Scientist: The target is a homing endonuclease LAGLIDADG domain-containing protein from a marine sediment metagenome, possibly just one domain of it.

Target sequence: MCIEAYAAALLDGEGHIRVQSGANFGLDIIFGMSDREPLDLLASKWGGNVLTPASQVTRTGRRMHRWIISGSYAIAFLEDVRPWVQGKAKQVELALKYPLTGSKGRRGNKLPLEVFEARRQIGSRLRELRAVR

Starting minibinder: GARERAARRARRRRKRRLARRLLNNVAASGPVRAMSPDRRRRFLRSFFRFLAKVMGLPPDDLDALFDEFERRQAAA

Backbone model:
């Protein structure tokens, strides 16, 4: 059984790919679901934790669970699921162009201008692709 | 009680809908579309069993759901 095909199908239906606005324009992949089990499986392969914030509930009052993966870990996730993604294929290809810089931005050092602009442009393009839906 | 039984049915219905949606998404993916018909059927059946295990769906539901999926694919 290919866990990557499963994760891609889940990304197509339940996932959000975005670049944060502000700071270093971090890349995030975010899943929010009322069922925890699908997210626990993702965490088991790609790491991270499934969170159940007390203040987050669904429209029907069920608890909302979240799984978030960021930065280089988000890129690795996208590379693994890339062959199987259908609905969000354009978003995945765009996000894979996200420039990683390692630790250069950690100490408040400015990102190179071209990296900053590339991240911003990718974020803007991702918002456009989501809005078309 | 009656409330607990209704809640279990609702969760099962939600999980069946999710499994069906995920199966449809995988079936539409490039790699699966490139498979021979026999290989595709075997892959999708195995994938559906995996989904049902992850979702905790009853075994009796699995065969009916996959048969329904196959009928829909044949009609398309």
């Amino acid at each position: 059984m290919c866990i990557e095909a499963y994760a891609a199908a889940l990304l197509d239906g339940e996932g959000h790919i975005r670049v944060q606005s502000g700071a270093n324009f971090g890349l995030d992949i975010i899943f929010g679901m009322s069922d925890r089990e699908p997210l626990d499986l993702l965490a088991s392969k790609w790491g991270g934790n499934v969170l159940t914030p007390a203040s987050q509930v669904t429209r029907t009052g069920r608890r909302m669970h979240r799984w978030i993966i960021s930065g280089s870990y988000a890129i690795a996730f996208l590379e693994d699921v890339r062959p199987w993604v259908q609905g969000k294929a354009k978003q995945v290809e765009l996000a894979l162009k996200y420039p990683l810089t390692g630790s250069k931005g950690r100490r408040g050092n400015k990102l190179p201008l071209e990296v900053f602009e590339a991240r911003r442009q990718i974020g803007s393009r991702l918002r456009e692709l989501r809005a078309v839906r | 009680g009656a409330r607990e039984r209704a809640a279990r049915r609702a969760r099962r219905r939600r999980k069946r809908r999710l499994a069906r949606r995920l199966l449809n998404n995988v079936a539409a993916s490039g790699p699966v579309r490139a498979m021979s018909p026999d290989r595709r059927r075997r892959f999708l059946r195995s994938f559906f069993r995996f989904l049902a295990k992850v979702m905790g769906l009853p075994p009796d539901d699995l065969d009916a759901l996959f048969d329904e999926f196959e009928r829909r694919q044949a009609a398309a």

All structures and binding effects here are predicted, not measured.

What does F to H at binder position 47 do?

Colleague: That candidate underperforms the starting design in silico by a wide margin. F47, in the binder's third helix, rests against target M1, A5 and Y6. With histidine there is no reliable predicted placement of the binder. A smaller, more polar ring probably suits this hydrophobic patch poorly.

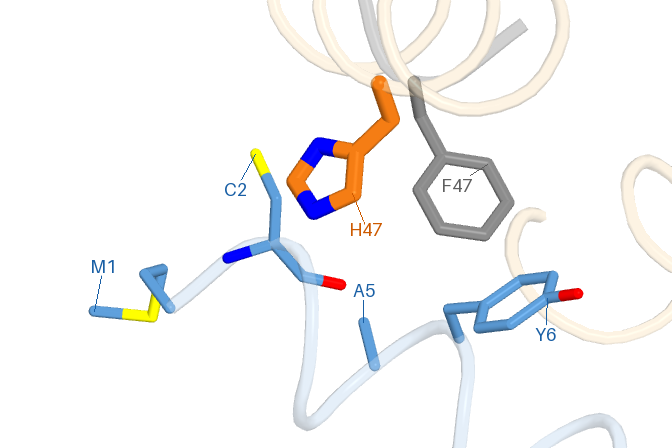
F to H at position 47 near target M1, C2, A5 and Y6, with the old side chain gray, the new one orange and target residues blue. Dashes in these pictures mark polar contacts in a single prediction; only those that persist from model to model count as bonds in the text.

Scientist: The starting design is still our reference, then. What about R to M at position 14?

Colleague: It underperforms in silico. R14, in the binder's first helix, forms a salt bridge with target D35 and lies against target R62, despite their like charges. Methionine keeps the R62 contact but cannot form the bridge, and binder F50 also loses target M1. The bridge seems worth more than any relief from repulsion.

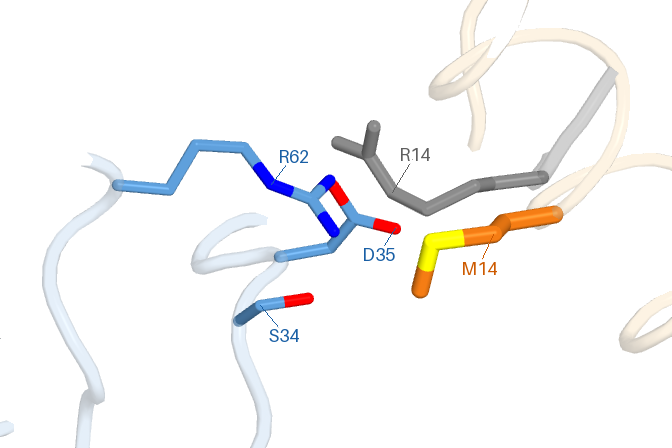
R to M at position 14, beside target S34, D35 and R62.

Scientist: And F to M at position 50?

Colleague: In silico, this underperforms the reference. From the third helix, F50 touches target M1, Y6 and L41. Methionine reaches the first two but misses L41, while binder V54 gains contact with target E37. A broad ring may span this surface better than a thin, flexible chain.

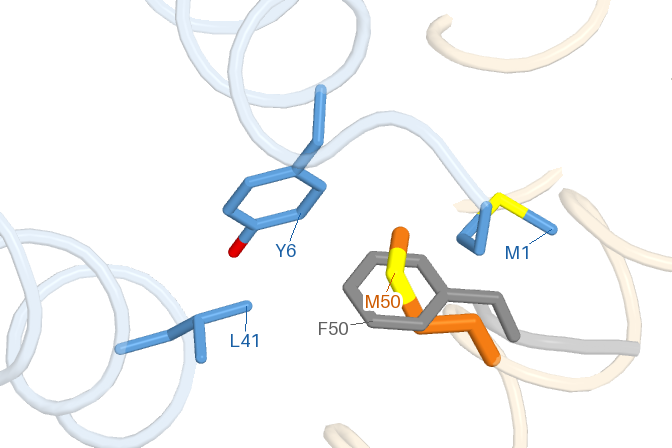
F to M at position 50, with target M1, Y6 and L41.

Scientist: How does L to F at position 22 fare?

Colleague: It underperforms badly in silico. L22, in the first helix, nestles among target Y6, A9 and L10. Phenylalanine leaves the modelled complex too uncertain to read contacts from. My inference is that the space fits leucine and cannot take a bulkier, rigid ring.

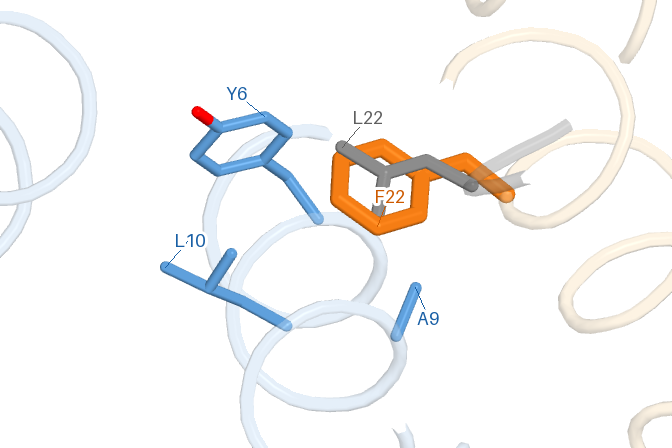
L to F at position 22, shown with target Y6, A9 and L10.

Scientist: What happens with L to A at position 18?

Colleague: The candidate underperforms in silico. L18, also in the first helix, only grazes target E14, M33 and P38, and alanine makes no lasting contact. Binder R14 loses its D35 bridge and R62 contact, and binder K15 loses D35 too. New contacts appear from binder S29 to target Q86 and from F47 and F50 to target C2. Leucine may help seat its charged neighbors.

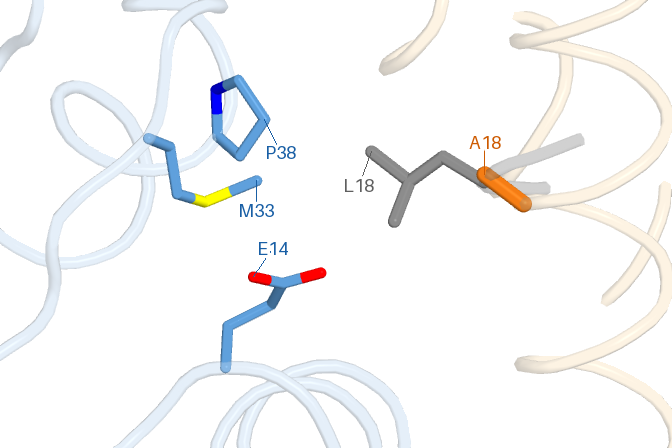
L to A at position 18, near target E14, M33 and P38.

Scientist: What about R to Q at position 14?

Colleague: Glutamine underperforms the reference in silico. It hydrogen bonds to target S34 and R62, but the D35 salt bridge goes, as does binder K15's contact with D35. Elsewhere, binder F50 trades target M1 for C2 and I3, and binder F43 picks up M1. With both neutral replacements falling short, the positive charge probably matters.

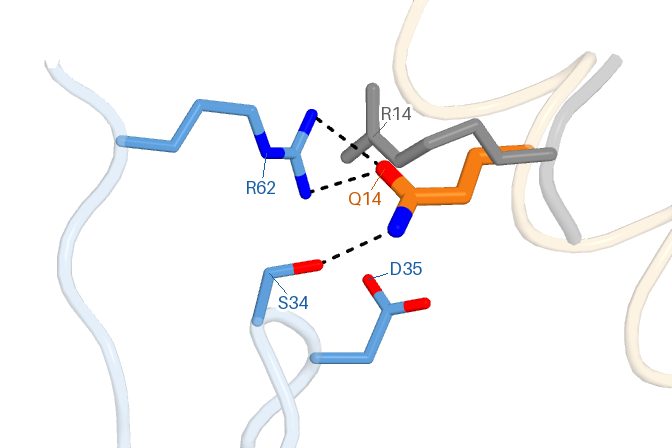
R to Q at position 14, alongside target S34, D35 and R62.

Scientist: And S to F at position 29?

Colleague: In silico it underperforms severely. S29 sits in the loop after the binder's first helix, against target W84. One might expect phenylalanine to stack with that tryptophan, but the binder no longer has a dependable predicted position. The loop likely lies too close to the target for such bulk.

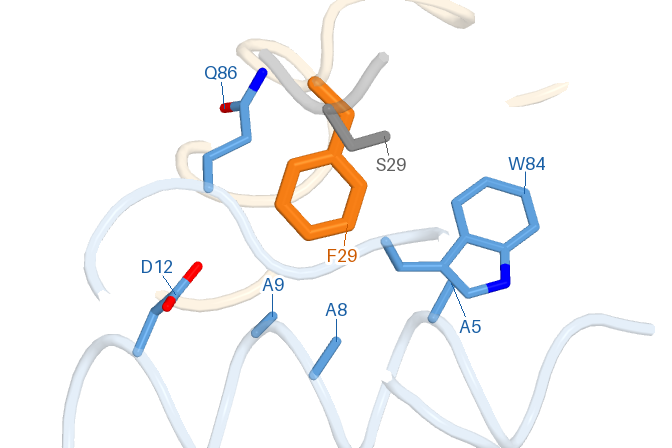
S to F at position 29, with target A5, A8, A9, D12, W84 and Q86.

Scientist: What does A to R at position 10 give?

Colleague: It outperforms the starting design in silico and becomes the reference. Neither residue at this first-helix position touches the target consistently. Binder F47 gains target C2 and binder F50 loses target M1, which hardly explains the result. Longer-range attraction to acidic target residues is possible, but that is a guess.

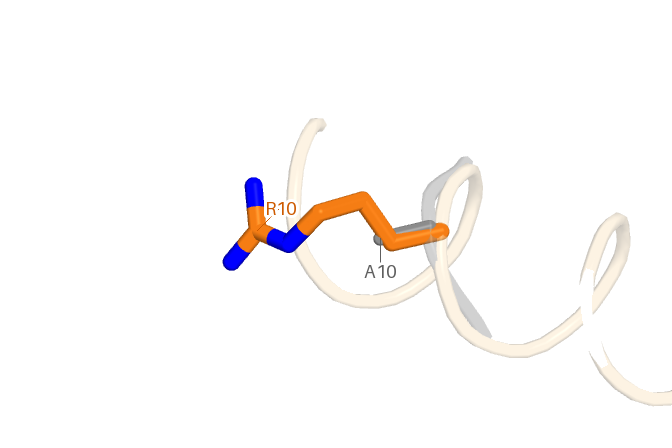
A to R at position 10, with no target residue close enough to be drawn.

Scientist: With R10 carried forward, how is L to I at position 18?

Colleague: This one underperforms in silico. Leucine in this reference brushes target L10, E14, M33 and P38, whereas isoleucine brushes M33 and D35. The two are equal in size, so shape may be responsible: isoleucine branches nearer the backbone and is less comfortable in a helix.

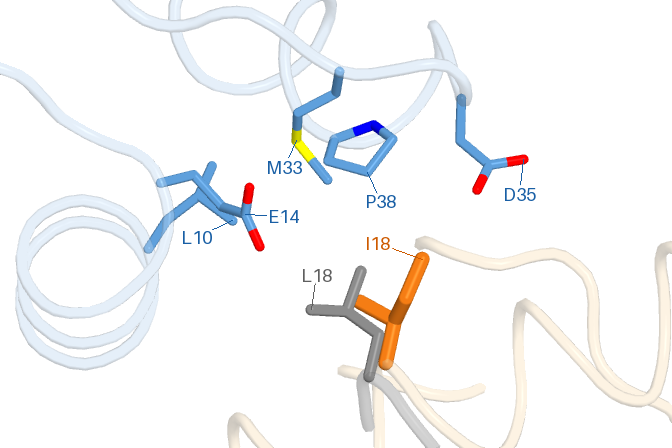
L to I at position 18, near target L10, E14, M33, D35 and P38.

Scientist: What about F to L at position 43?

Colleague: Leucine underperforms heavily in silico. F43, in the third helix, leans against target W84, and leucine has no stable target contact. Binder F47 also loses target C2 and A5, though binder F50 regains M1. The aromatic ring probably both reaches W84 and helps position the neighboring helical turn.

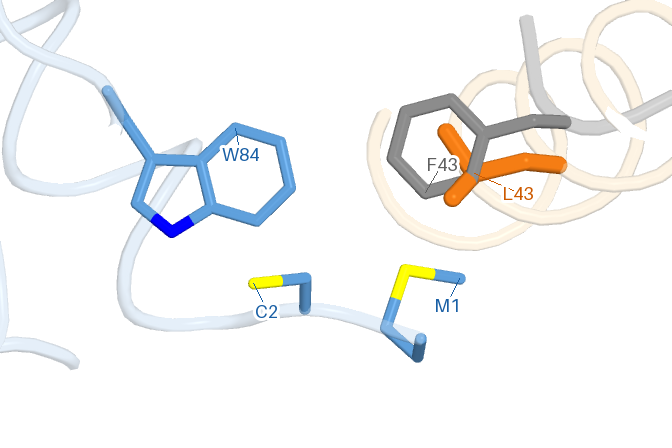
F to L at position 43, shown with target M1, C2 and W84.

Scientist: And A to G at position 28?

Colleague: Glycine outperforms the reference in silico, so it is carried forward with R10. At the end of the first helix, both residues make only glancing contact with target Q86. Farther away, binder L18 now settles against target M33. Glycine might let the helix end adjust, though the local contacts offer no clear explanation.

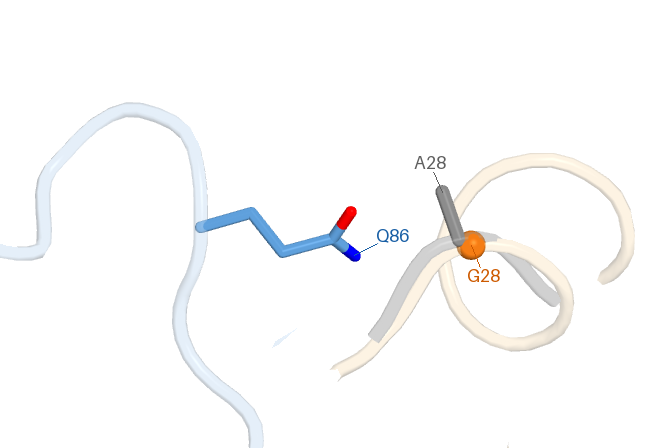
A to G at position 28, beside target Q86.

Scientist: How does G to Q at position 56 compare?

Colleague: It is about level in silico, and the reference keeps glycine. G56, in the loop after the third helix, has no regular target contact, and glutamine just skims target E37. So light a touch at the rim apparently adds little.

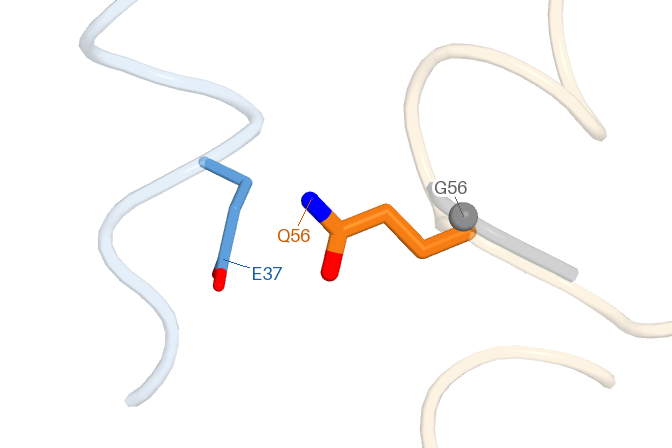
G to Q at position 56, near target E37.

Scientist: What comes of N to L at position 25?

Colleague: That change underperforms in silico. In the current reference, N25 of the first helix touches target A9, hydrogen bonds to target D12 and Q86, and has a further backbone hydrogen bond with Q86. Leucine keeps the A9 contact and the backbone bond but loses the other two. A nonpolar side chain presumably leaves those polar partners unsatisfied.

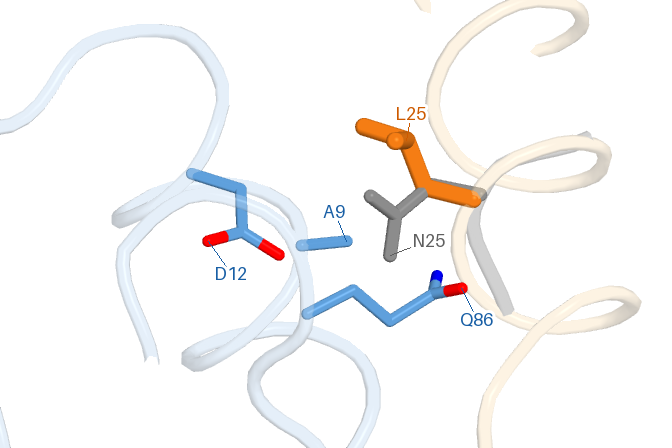
N to L at position 25, with target A9, D12 and Q86.

Scientist: And L to I at position 51?

Colleague: The two roughly tie in silico, so leucine stays. L51, in the third helix, sits against target Y6, which isoleucine only just reaches. Binder V54 gains target E37, while binder L18 loses target M33. This site seems to tolerate some variation in hydrophobic shape.

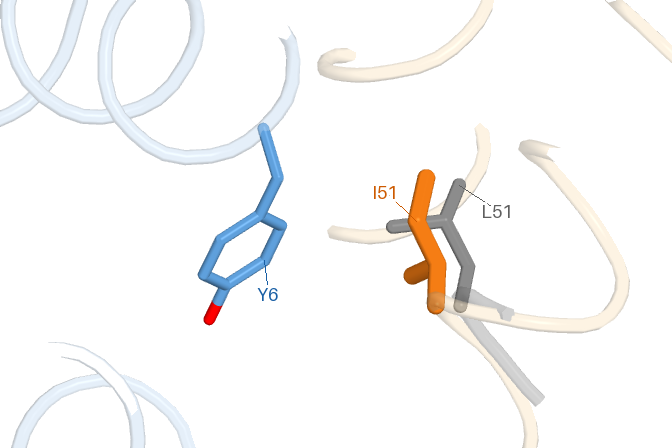
L to I at position 51, next to target Y6.

Scientist: What about F to Y at position 43?

Colleague: In silico it performs much like the reference and is not adopted. Tyrosine preserves the contact with target W84, although binder L18 loses target M33 and binder S29 loses target Q86. Set beside the leucine result, this suggests the aromatic ring is what counts, with room for a hydroxyl.

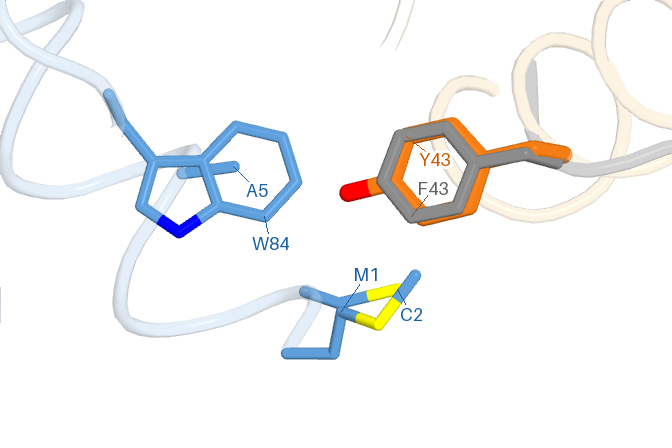
F to Y at position 43, near target M1, C2, A5 and W84.

Scientist: How does S to A at position 29 do?

Colleague: It comes out about even in silico, and serine remains. In this reference S29 contacts target Q86. Alanine meets target W84 instead, as does binder V32. Given the phenylalanine result, small size looks more important here than the hydroxyl.

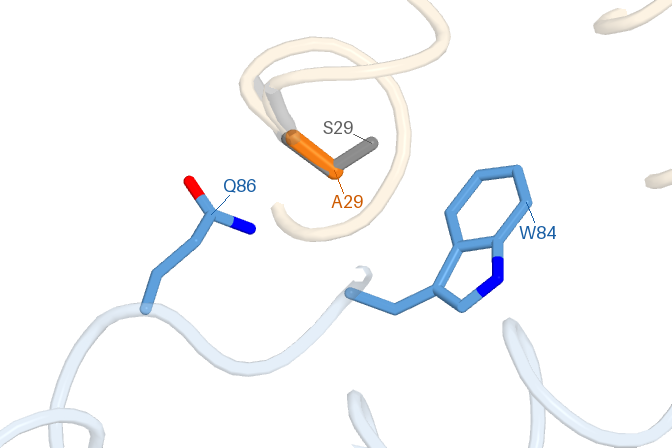
S to A at position 29, with target W84 and Q86.

Scientist: And F to M at position 47?

Colleague: Methionine underperforms in silico. F47 now covers target C2, A5 and Y6, and methionine holds only A5 and Y6. It costs less than histidine did in the starting design, which suggests this patch favors a side chain that is both nonpolar and broad.

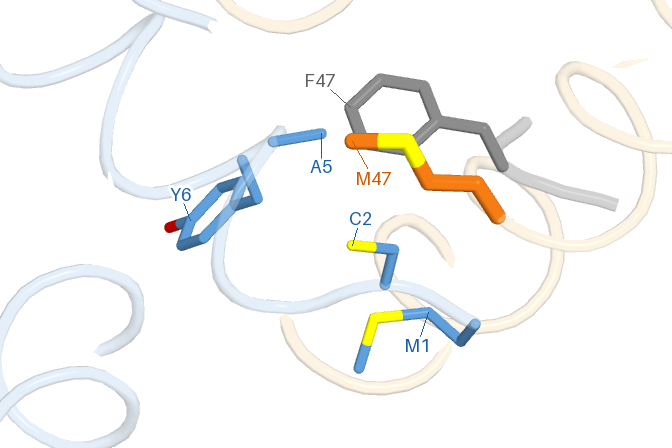
F to M at position 47, beside target M1, C2, A5 and Y6.

Scientist: What does L to W at position 18 do?

Colleague: It underperforms the reference in silico. Leucine lies against target M33, and tryptophan adds target L10 and E14. However, binder R21 loses its salt bridge to E14, and binder K15 loses contact with target D35. The large ring may crowd out those interactions. With alanine and isoleucine also behind, leucine's size and shape both appear to matter.

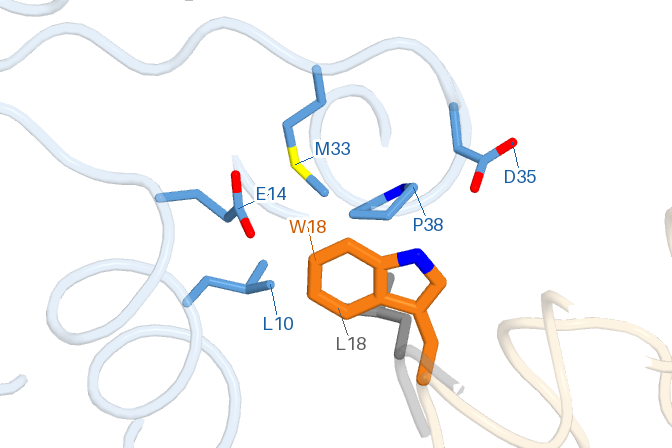
L to W at position 18, shown with target L10, E14, M33, D35 and P38.

Scientist: What about N to Q at position 25?

Colleague: In silico, the candidate underperforms. Glutamine retains the contact with target A9, the hydrogen bond to D12 and the backbone bond with Q86, but loses the other Q86 hydrogen bond. Binder F43 gains target M1. Leucine lost that same Q86 bond, so asparagine's shorter amide probably has the reach to serve both partners.

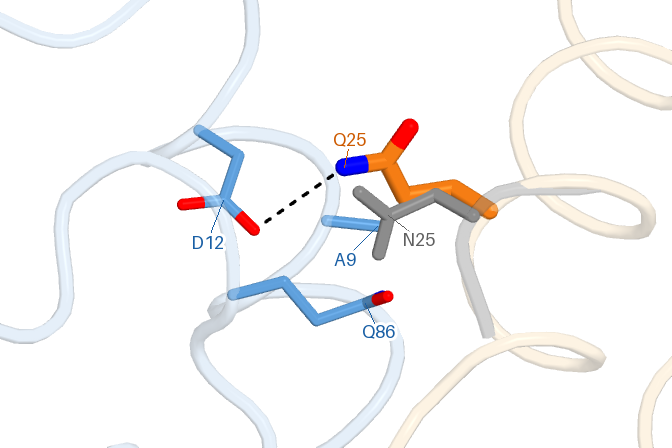
N to Q at position 25, near target A9, D12 and Q86.

Scientist: Which design is best overall?

Colleague: The one with A to R at position 10 and A to G at position 28. It far outperforms the starting design in silico, and its interface is predicted with confidence.

Final sequence: GARERAARRRRRRRKRRLARRLLNNVAGSGPVRAMSPDRRRRFLRSFFRFLAKVMGLPPDDLDALFDEFERRQAAA

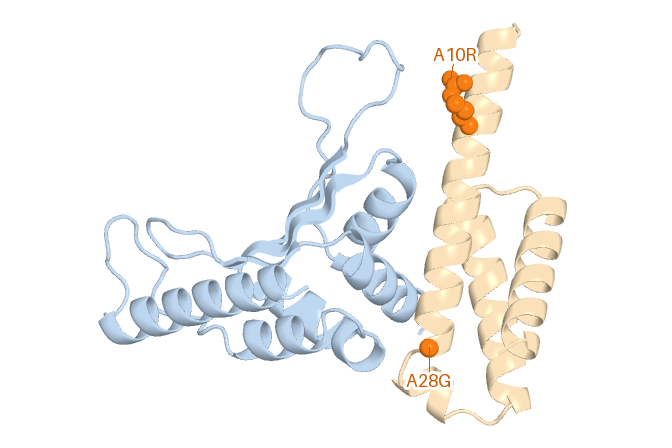
The whole final complex, with the target pale blue, the binder pale orange and the side chains that differ from the start as orange spheres.

Scientist: What does this target want from a binder?

Colleague: The predictions favor a well-fitted hydrophobic face over the target's N-terminal helix. That means binder L22 against target Y6, A9 and L10, F47 over C2, A5 and Y6, and F50 reaching from C2, I3 and Y6 to L41. Position 43 needs an aromatic ring, F or Y, against target W84, while position 51 takes L or I. Binder V26, P31 and V54 also make hydrophobic contacts but are untested.

Around that face, the predictions favor binder R14 paired with target D35, and N25 bonded to target D12 and Q86. Leucine is preferred at 18, perhaps because it helps preserve the nearby charged contacts, which include binder K15 with target D35 and E37, and binder R21 with target E14. R10 and G28 help with little or no direct contact, for uncertain reasons.

They argue against extra bulk at 18, 22 or 29, trimming or rebranching 18, replacing the phenylalanines at 47 or 50 with smaller residues, removing the ring at 43 or the charge at 14, and lengthening or removing the amide at 25.